# A nanobody against antibiotic biosynthesis monooxygenase

The target is antibiotic biosynthesis monooxygenase from Halobacteria.

Target sequence: MSGNGADDGDDLIVRVWHGWTDPEDADAYEQFLADPDDGLLATMSGEGFLGSDLLRRDAGEEVEFVTQIWFSNYDAVREFAGENYENAHVPEPARELLARWDDEATHYHCRASQRR

Starting nanobody, numbered sequentially along the chain: EVKLVESGGGLVQPGGSLRLSCAASGGIYRLIYMGWYRQTPGKQRDLVADITLRGSTNYGDSVKGRFTISRDNTKNTVYLQMNSLKPEDTAVYYCARIKISFNYDFSKSVDYWGQGTQVTVSS

Every structure and outcome here is a computed prediction, and none rests on a binding measurement.

## The acidic patches facing CDR1 and CDR2

Binder Ser56 hydrogen-bonds to target Glu92 and Glu96, and binder Arg97 forms a salt bridge with target Asp38. What happens with p.Ser56Arg and p.Arg97Ser?

The pair is predicted to be very harmful. The binder can no longer be placed reliably, so its new contacts are unknown. Removing polar anchors from two acidic patches at once may be the cause.

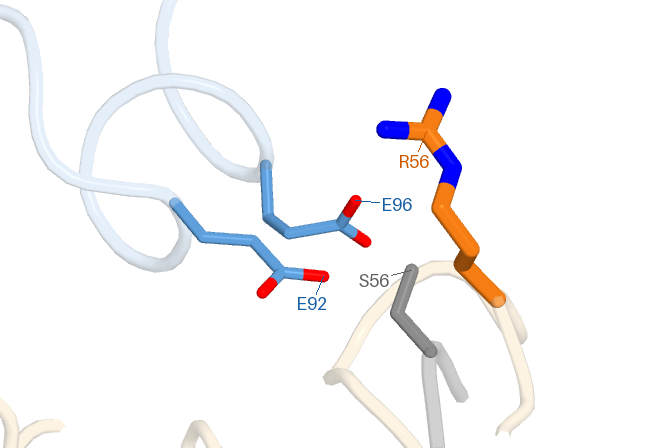
The p.Ser56Arg substitution near target Glu92 and Glu96, with the old side chain gray, the new one orange and target residues blue. Here and below, any dashes link polar atoms that lie close in one sampled model; the text goes by what most predictions agree on, which may be fewer bonds.

Binder Arg30 also pairs with target Asp38. How does p.Arg30Lys fare alongside p.Ser56Ala, which removes the hydroxyl facing the two target glutamates?

This trial is predicted to be harmless but no improvement, so the starting sequence remains the working design. Lys30 bridges to target Asp35 and Asp38, while Ala56 rests against target Glu92 without hydrogen bonds. A gain and a loss may cancel.

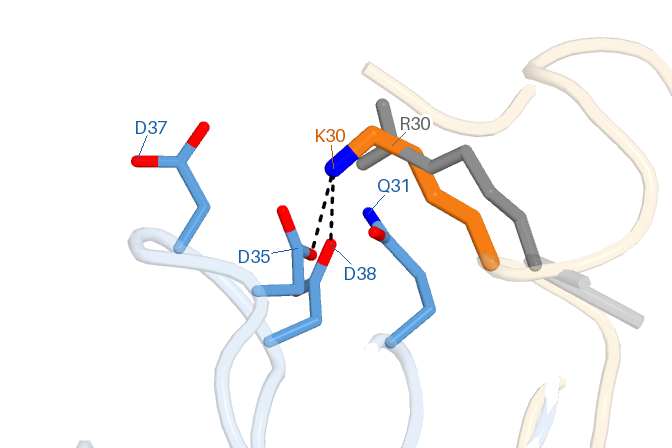
The p.Arg30Lys substitution beside target Gln31, Asp35, Asp37 and Asp38.

Binder Gly55 grazes target Glu96, next to the hydrogen bonds made by binder Ser56. What follows from p.Gly55Tyr with p.Ser56Glu?

A strongly harmful effect is predicted, with no dependable bound structure. The new glutamate may be repelled by target Glu92 and Glu96, and tyrosine may crowd the turn.

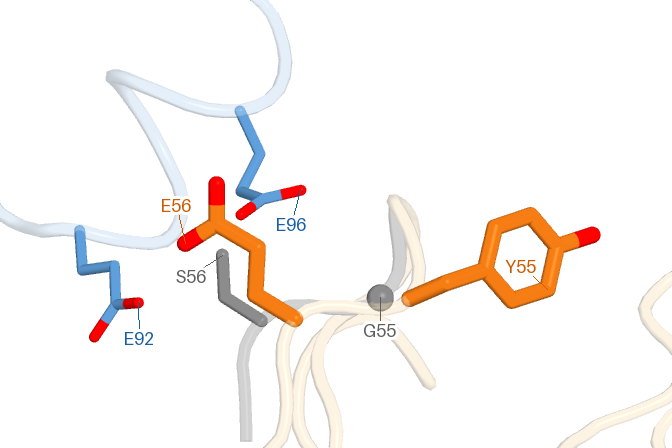
The p.Gly55Tyr and p.Ser56Glu substitutions near target Glu92 and Glu96.

## The hydrophobic pocket and its rim

Binder Arg54 forms a salt bridge with target Asp25 and contacts Glu96, while binder Phe102 nestles among target Leu40, Leu41, Met44, Ile69 and Phe80. What do p.Arg54Asn and p.Phe102Leu do?

Together they are predicted to be neutral, and neither is kept. Asn54 holds target Glu96 but loses the salt bridge, and Leu102 trades target Met44 and Ile69 for Pro91. New links from binder Tyr29 and Arg30 to target Asp35 may compensate.

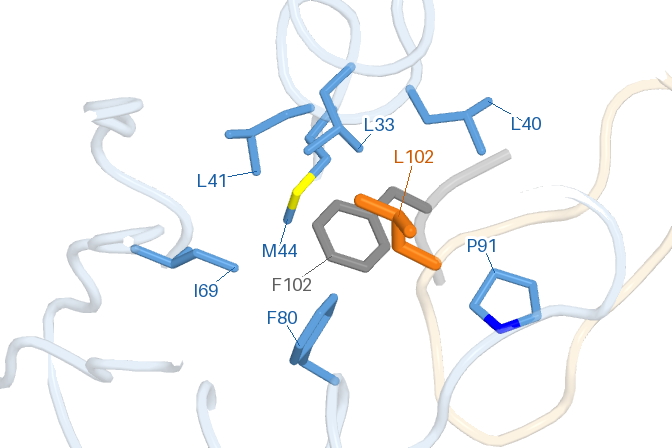
The p.Phe102Leu substitution among target Leu40, Leu41, Met44, Ile69, Phe80 and Pro91.

In CDR3, binder Tyr104 lies against target Ala81 and Gly82. What is the effect of p.Tyr104Arg?

It is predicted to be helpful and enters the working design. Arg104 hydrogen-bonds to the backbone of target Arg78 and Glu79, and its own backbone bonds to that of target Phe80. A long hydrogen-bond donor probably suits the carbonyls at this helix end.

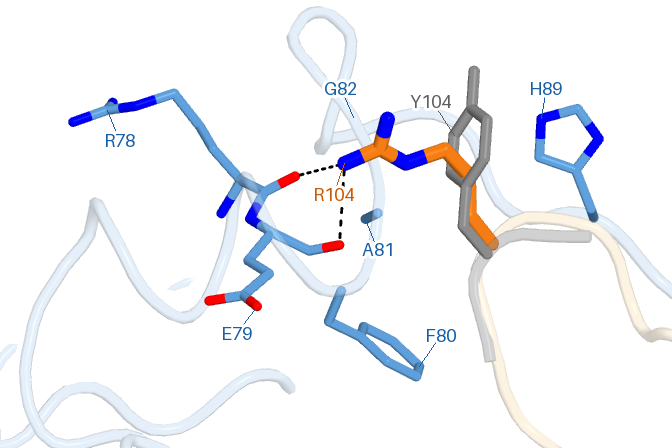
The p.Tyr104Arg substitution beside target Arg78 through Gly82 and His89.

Neighboring binder Asn103 only brushes target Phe80. How does the design respond to p.Asn103Gly?

The substitution is predicted to be harmful. Gly103 makes the same faint contact, but binder Arg104 loses its bonds to target Arg78 and Glu79. Glycine's flexibility may loosen the loop that positions its neighbor.

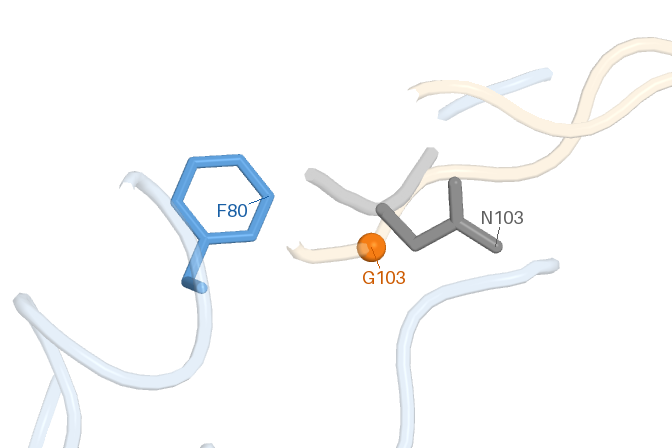
The p.Asn103Gly substitution next to target Phe80.

## Around target Glu96 and Asp38

Binder Thr52 touches target Pro93 and hydrogen-bonds to Glu96, while binder Arg54 reaches target Asp25, Glu96 and Leu97. What comes of p.Thr52Tyr with p.Arg54His?

The prediction is that they are harmful. Tyr52 hydrogen-bonds to target Glu92, while binder Ser56 loses its bond to that residue. His54 keeps target Glu96 but gives up Asp25. Two rings may fit this loop poorly, though their effects cannot be separated.

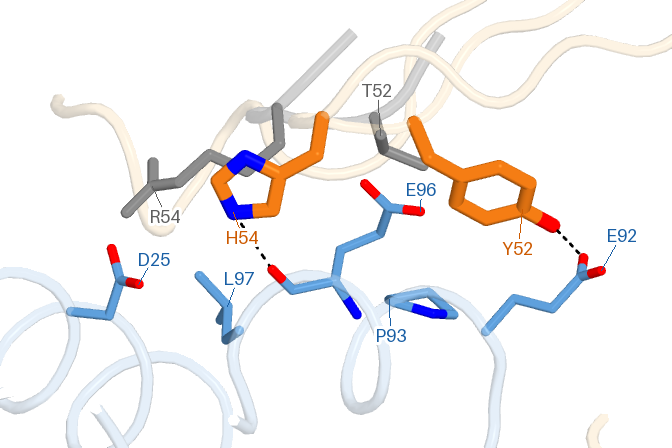
The p.Thr52Tyr and p.Arg54His substitutions with target Asp25, Glu92, Pro93, Glu96 and Leu97.

Binder Arg30 now pairs with target Asp35, Asp37 and Asp38, and binder Gly55 still skims target Glu96. What about p.Arg30Lys with p.Gly55Ala?

This combination is predicted to be helpful, and both substitutions are carried forward. Lys30 retains bridges to target Asp35 and Asp38, and Ala55 has no persistent contact. The contacts do not explain the gain, although alanine might steady the turn.

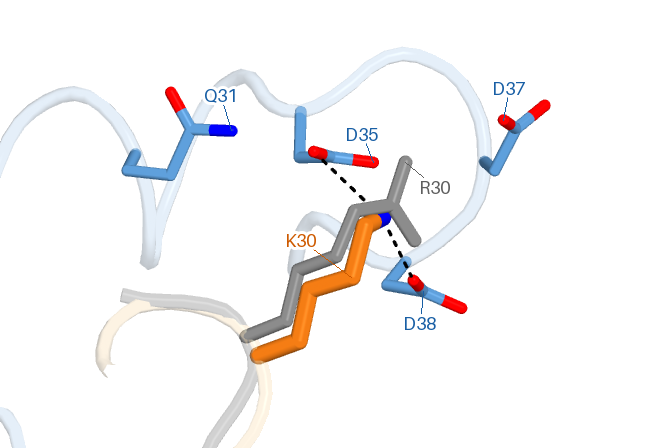
The p.Arg30Lys substitution with target Gln31, Asp35, Asp37 and Asp38.

## CDR3 and the surface around target Leu40

Binder Phe102 occupies the hydrophobic pocket, with binder Asn103 just reaching target Phe80. How do p.Phe102Tyr and p.Asn103Gly fare?

They are predicted to be harmful. Tyr102 lacks the contacts with target Leu41 and Ile69, and binder Arg104 loses bonds to target Glu79 and Phe80. A hydroxyl may be unwelcome in a nonpolar pocket, but the glycine alone could account for the result.

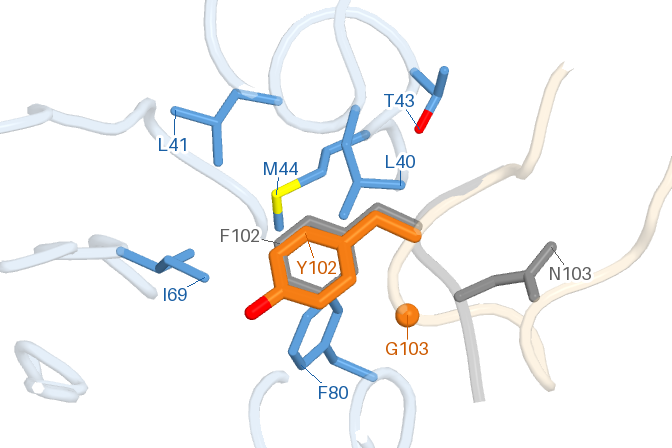
The p.Phe102Tyr and p.Asn103Gly substitutions among target Leu40, Leu41, Thr43, Met44, Ile69 and Phe80.

With binder Lys30 and Ala55 in place, what does p.Asn103Gly do alone, at that glancing contact with target Phe80?

Again it is predicted to be harmful. The light touch persists, but binder Phe102 loses target Ile69 and binder Arg104 loses its bond to target Glu79. This suggests that position 103 matters through loop shape.

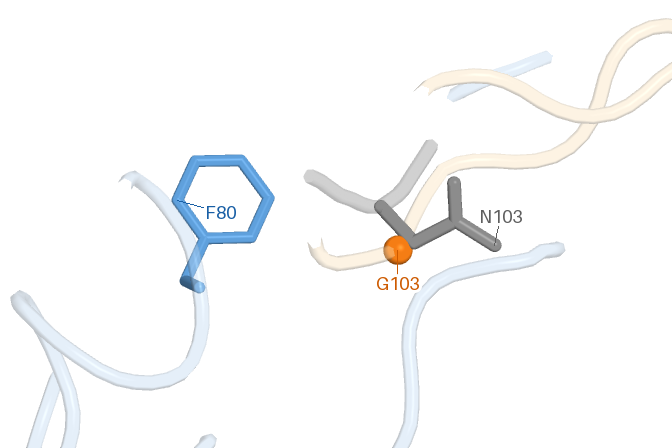
The p.Asn103Gly substitution beside target Phe80.

Binder Phe106 lies against target Leu40, His89 and Pro91, whereas binder Asn103 hardly meets the target. What results from p.Asn103Trp with p.Phe106Asn?

The net effect is predicted to be harmful. Trp103 contacts target Met44, Glu79 and Phe80, but Asn106 keeps only target Pro91, and binder Phe102 loses its backbone bond to target Thr43. The added packing probably cannot replace what the ring at 106 supplies.

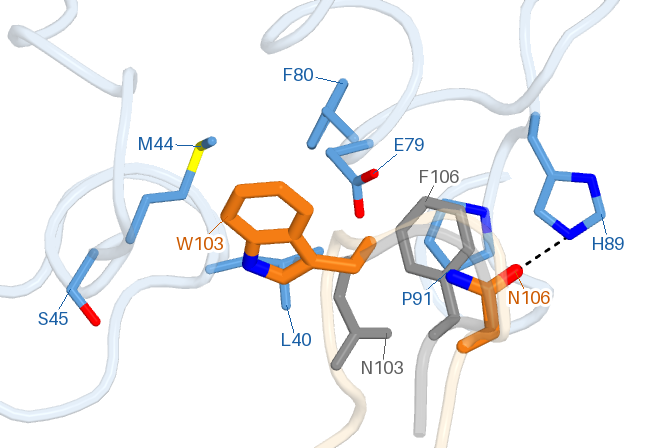
The p.Asn103Trp and p.Phe106Asn substitutions with target Leu40, Met44, Glu79, Phe80, His89 and Pro91.

Binder Ile32, in CDR1, touches target Phe32, and binder Phe102 reaches through the pocket to target Ile69. What happens with p.Ile32Leu and p.Phe102Leu?

These substitutions are predicted to be harmful. Leu32 keeps its partner, while Leu102 gains target Pro91 but loses Ile69 and the Thr43 bond. Leucine may fill the pocket less fully, though its earlier neutral pairing suggests that any cost depends on context.

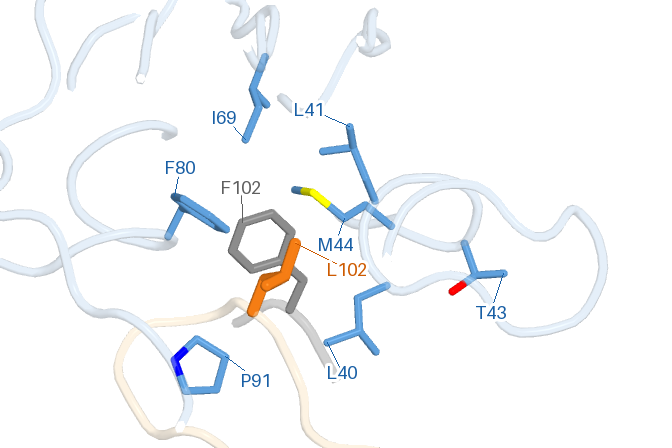
The p.Phe102Leu substitution among target Leu40, Leu41, Thr43, Met44, Ile69, Phe80 and Pro91.

## The loops around target Pro91 to Glu96

Binder Thr52 hydrogen-bonds to target Glu96, and binder Asn103 sits at the edge of target Phe80. How does the design take p.Thr52Leu with p.Asn103Asp?

The pair is predicted to be helpful and joins the working design. Leu52 spreads across target Glu92, Pro93 and Glu96, while Asp103 still scarcely touches the target. Binder Tyr33, Leu53 and Arg54 gain hydrogen bonds to target Glu92, Glu96 and Glu24, respectively. Leucine may suit the proline ring and the glutamates' carbon stems, but neither substitution is tested alone.

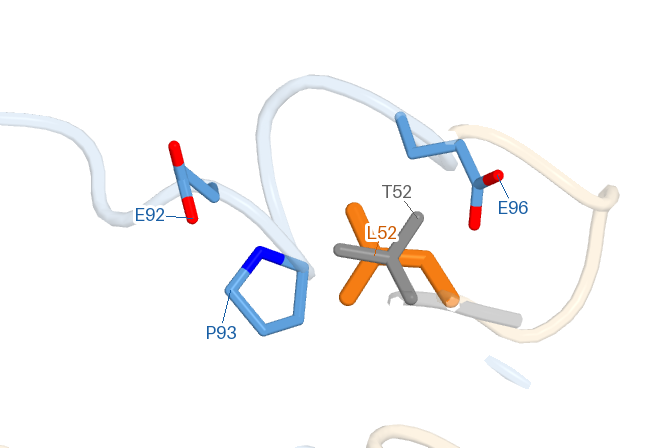
The p.Thr52Leu substitution against target Glu92, Pro93 and Glu96.

Binder Ile100 contacts target Leu40, Pro91 and Pro93, while binder Arg104 now only skirts target Arg78 through Gly82 and His89. What do p.Ile100Pro and p.Arg104Tyr bring?

They are predicted to be severely harmful. Pro100 touches target Phe32 instead of the former partners, and Tyr104 has no lasting contact. Proline may bend CDR3 away from its hydrophobic footing, and the tyrosine reverses an earlier favorable substitution.

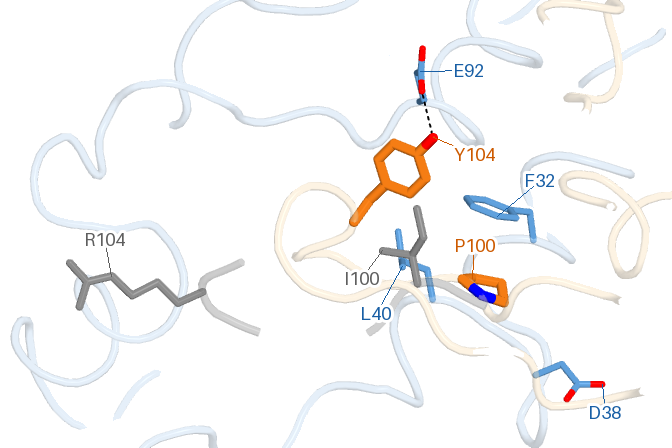
The p.Ile100Pro and p.Arg104Tyr substitutions with target Phe32, Asp38, Leu40 and Glu92, the old binder overlaid on the new pose.

Binder Leu52 covers target Glu92, Pro93 and Glu96, and binder Arg54 links target Glu24, Asp25 and Glu96. What is the effect of p.Leu52Ser with p.Arg54Ser?

This trial is predicted to be very harmful. Both serines hydrogen-bond to target Glu96, but the leucine's packing and the arginine's salt bridge vanish, as do bonds from binder Ala55 and Ser56 to that glutamate. Two short side chains probably support the loop too little.

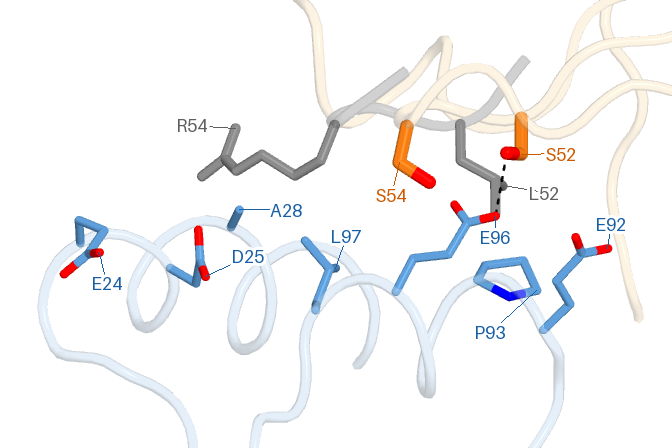
The p.Leu52Ser and p.Arg54Ser substitutions near target Glu24, Asp25, Glu92, Pro93 and Glu96.

Binder Arg54 and Lys108 form salt bridges with target Asp25 and Glu92, respectively. What follows from p.Arg54Tyr and p.Lys108Met?

A markedly harmful result is predicted. Tyr54 hydrogen-bonds to target Asp25, Met108 finds no stable partner, and binder Lys30 loses its bridge to target Asp35. Shedding two positive charges against an acidic surface is a plausible cause, even though losing Arg54 is tolerated in an earlier pairing.

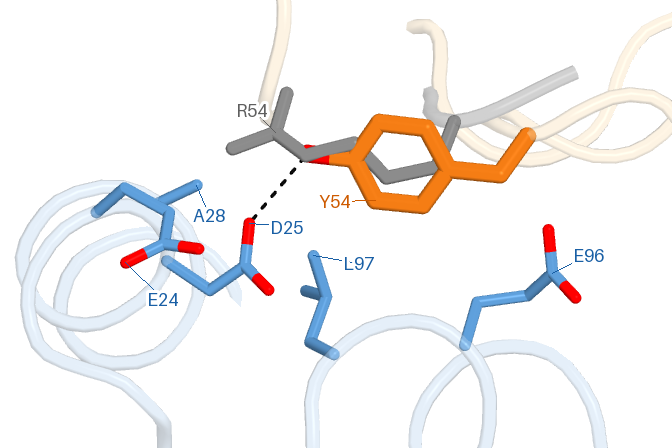
The p.Arg54Tyr substitution with target Glu24, Asp25, Ala28, Glu96 and Leu97.

Binder Tyr33 hydrogen-bonds to target Glu92 and rests on Pro93, while binder Phe106 covers target Leu40, His89 and Pro91. How do p.Tyr33Arg and p.Phe106Asp fare?

Together they are predicted to be highly harmful. Arg33 forms a salt bridge with target Glu92, but Asp106 makes no sustained contact. The new charge pair seems a poor exchange for the packing of two aromatic rings.

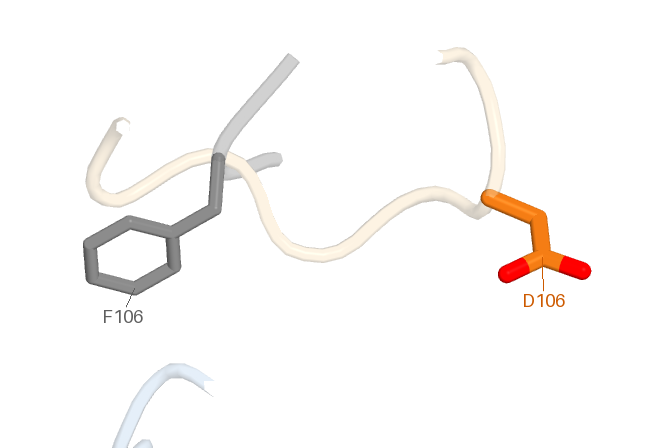
The p.Phe106Asp substitution, with the old binder overlaid on the new pose.

What does p.Phe106Pro do by itself, replacing the ring that meets target Leu40, His89 and Pro91?

It is predicted to be very harmful. Pro106 holds none of these contacts, and the binder shifts on the target. Along with the asparagine and aspartate trials, this suggests a need for a large nonpolar side chain, though proline may also distort the loop.

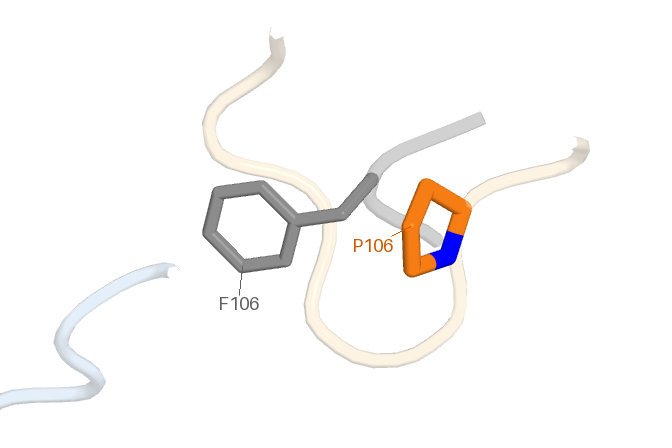
The p.Phe106Pro substitution, with the old binder superimposed on the new pose.

## The whole interface

The best design carries p.Arg30Lys, p.Thr52Leu, p.Gly55Ala, p.Asn103Asp and p.Tyr104Arg. It is predicted to be far better than the start, and its interface is modelled with confidence.

Final sequence: EVKLVESGGGLVQPGGSLRLSCAASGGIYKLIYMGWYRQTPGKQRDLVADILLRASTNYGDSVKGRFTISRDNTKNTVYLQMNSLKPEDTAVYYCARIKISFDRDFSKSVDYWGQGTQVTVSS

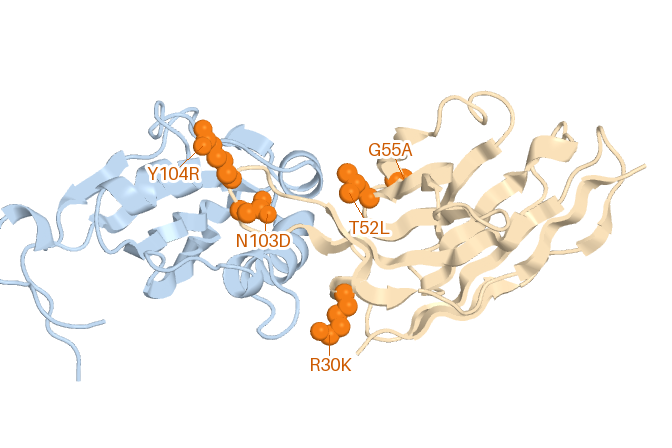
The final complex, with the target pale blue, the binder pale orange and side chains that differ from the start as orange spheres.

The predictions favor a hydrophobic CDR3 core. Binder Phe102 fills the pocket lined by target Leu40, Leu41, Met44, Ile69 and Phe80, while binder Ile100 and Phe106 cover the surface around target Leu40 and Pro91. Of these three, only Phe106 is tested in isolation.

Around that core, they favor positive side chains: binder Lys30 and Arg97 at target Asp38, binder Arg54 at target Asp25, and binder Lys108 at target Glu92. Arginine is also preferred to tyrosine at binder position 104, although its hydrogen bonds do not persist in the final model. In CDR2, the favored combination is nonpolar Leu52 with small Ala55 and Ser56, in a loop that hydrogen-bonds to target Glu96.

The predictions argue most directly against glycine at binder position 103 and proline at 106. Paired substitutions also warn against polar residues at 106, proline at 100, long charged residues at 56, and removing several of the binder's links to the acidic patches at once.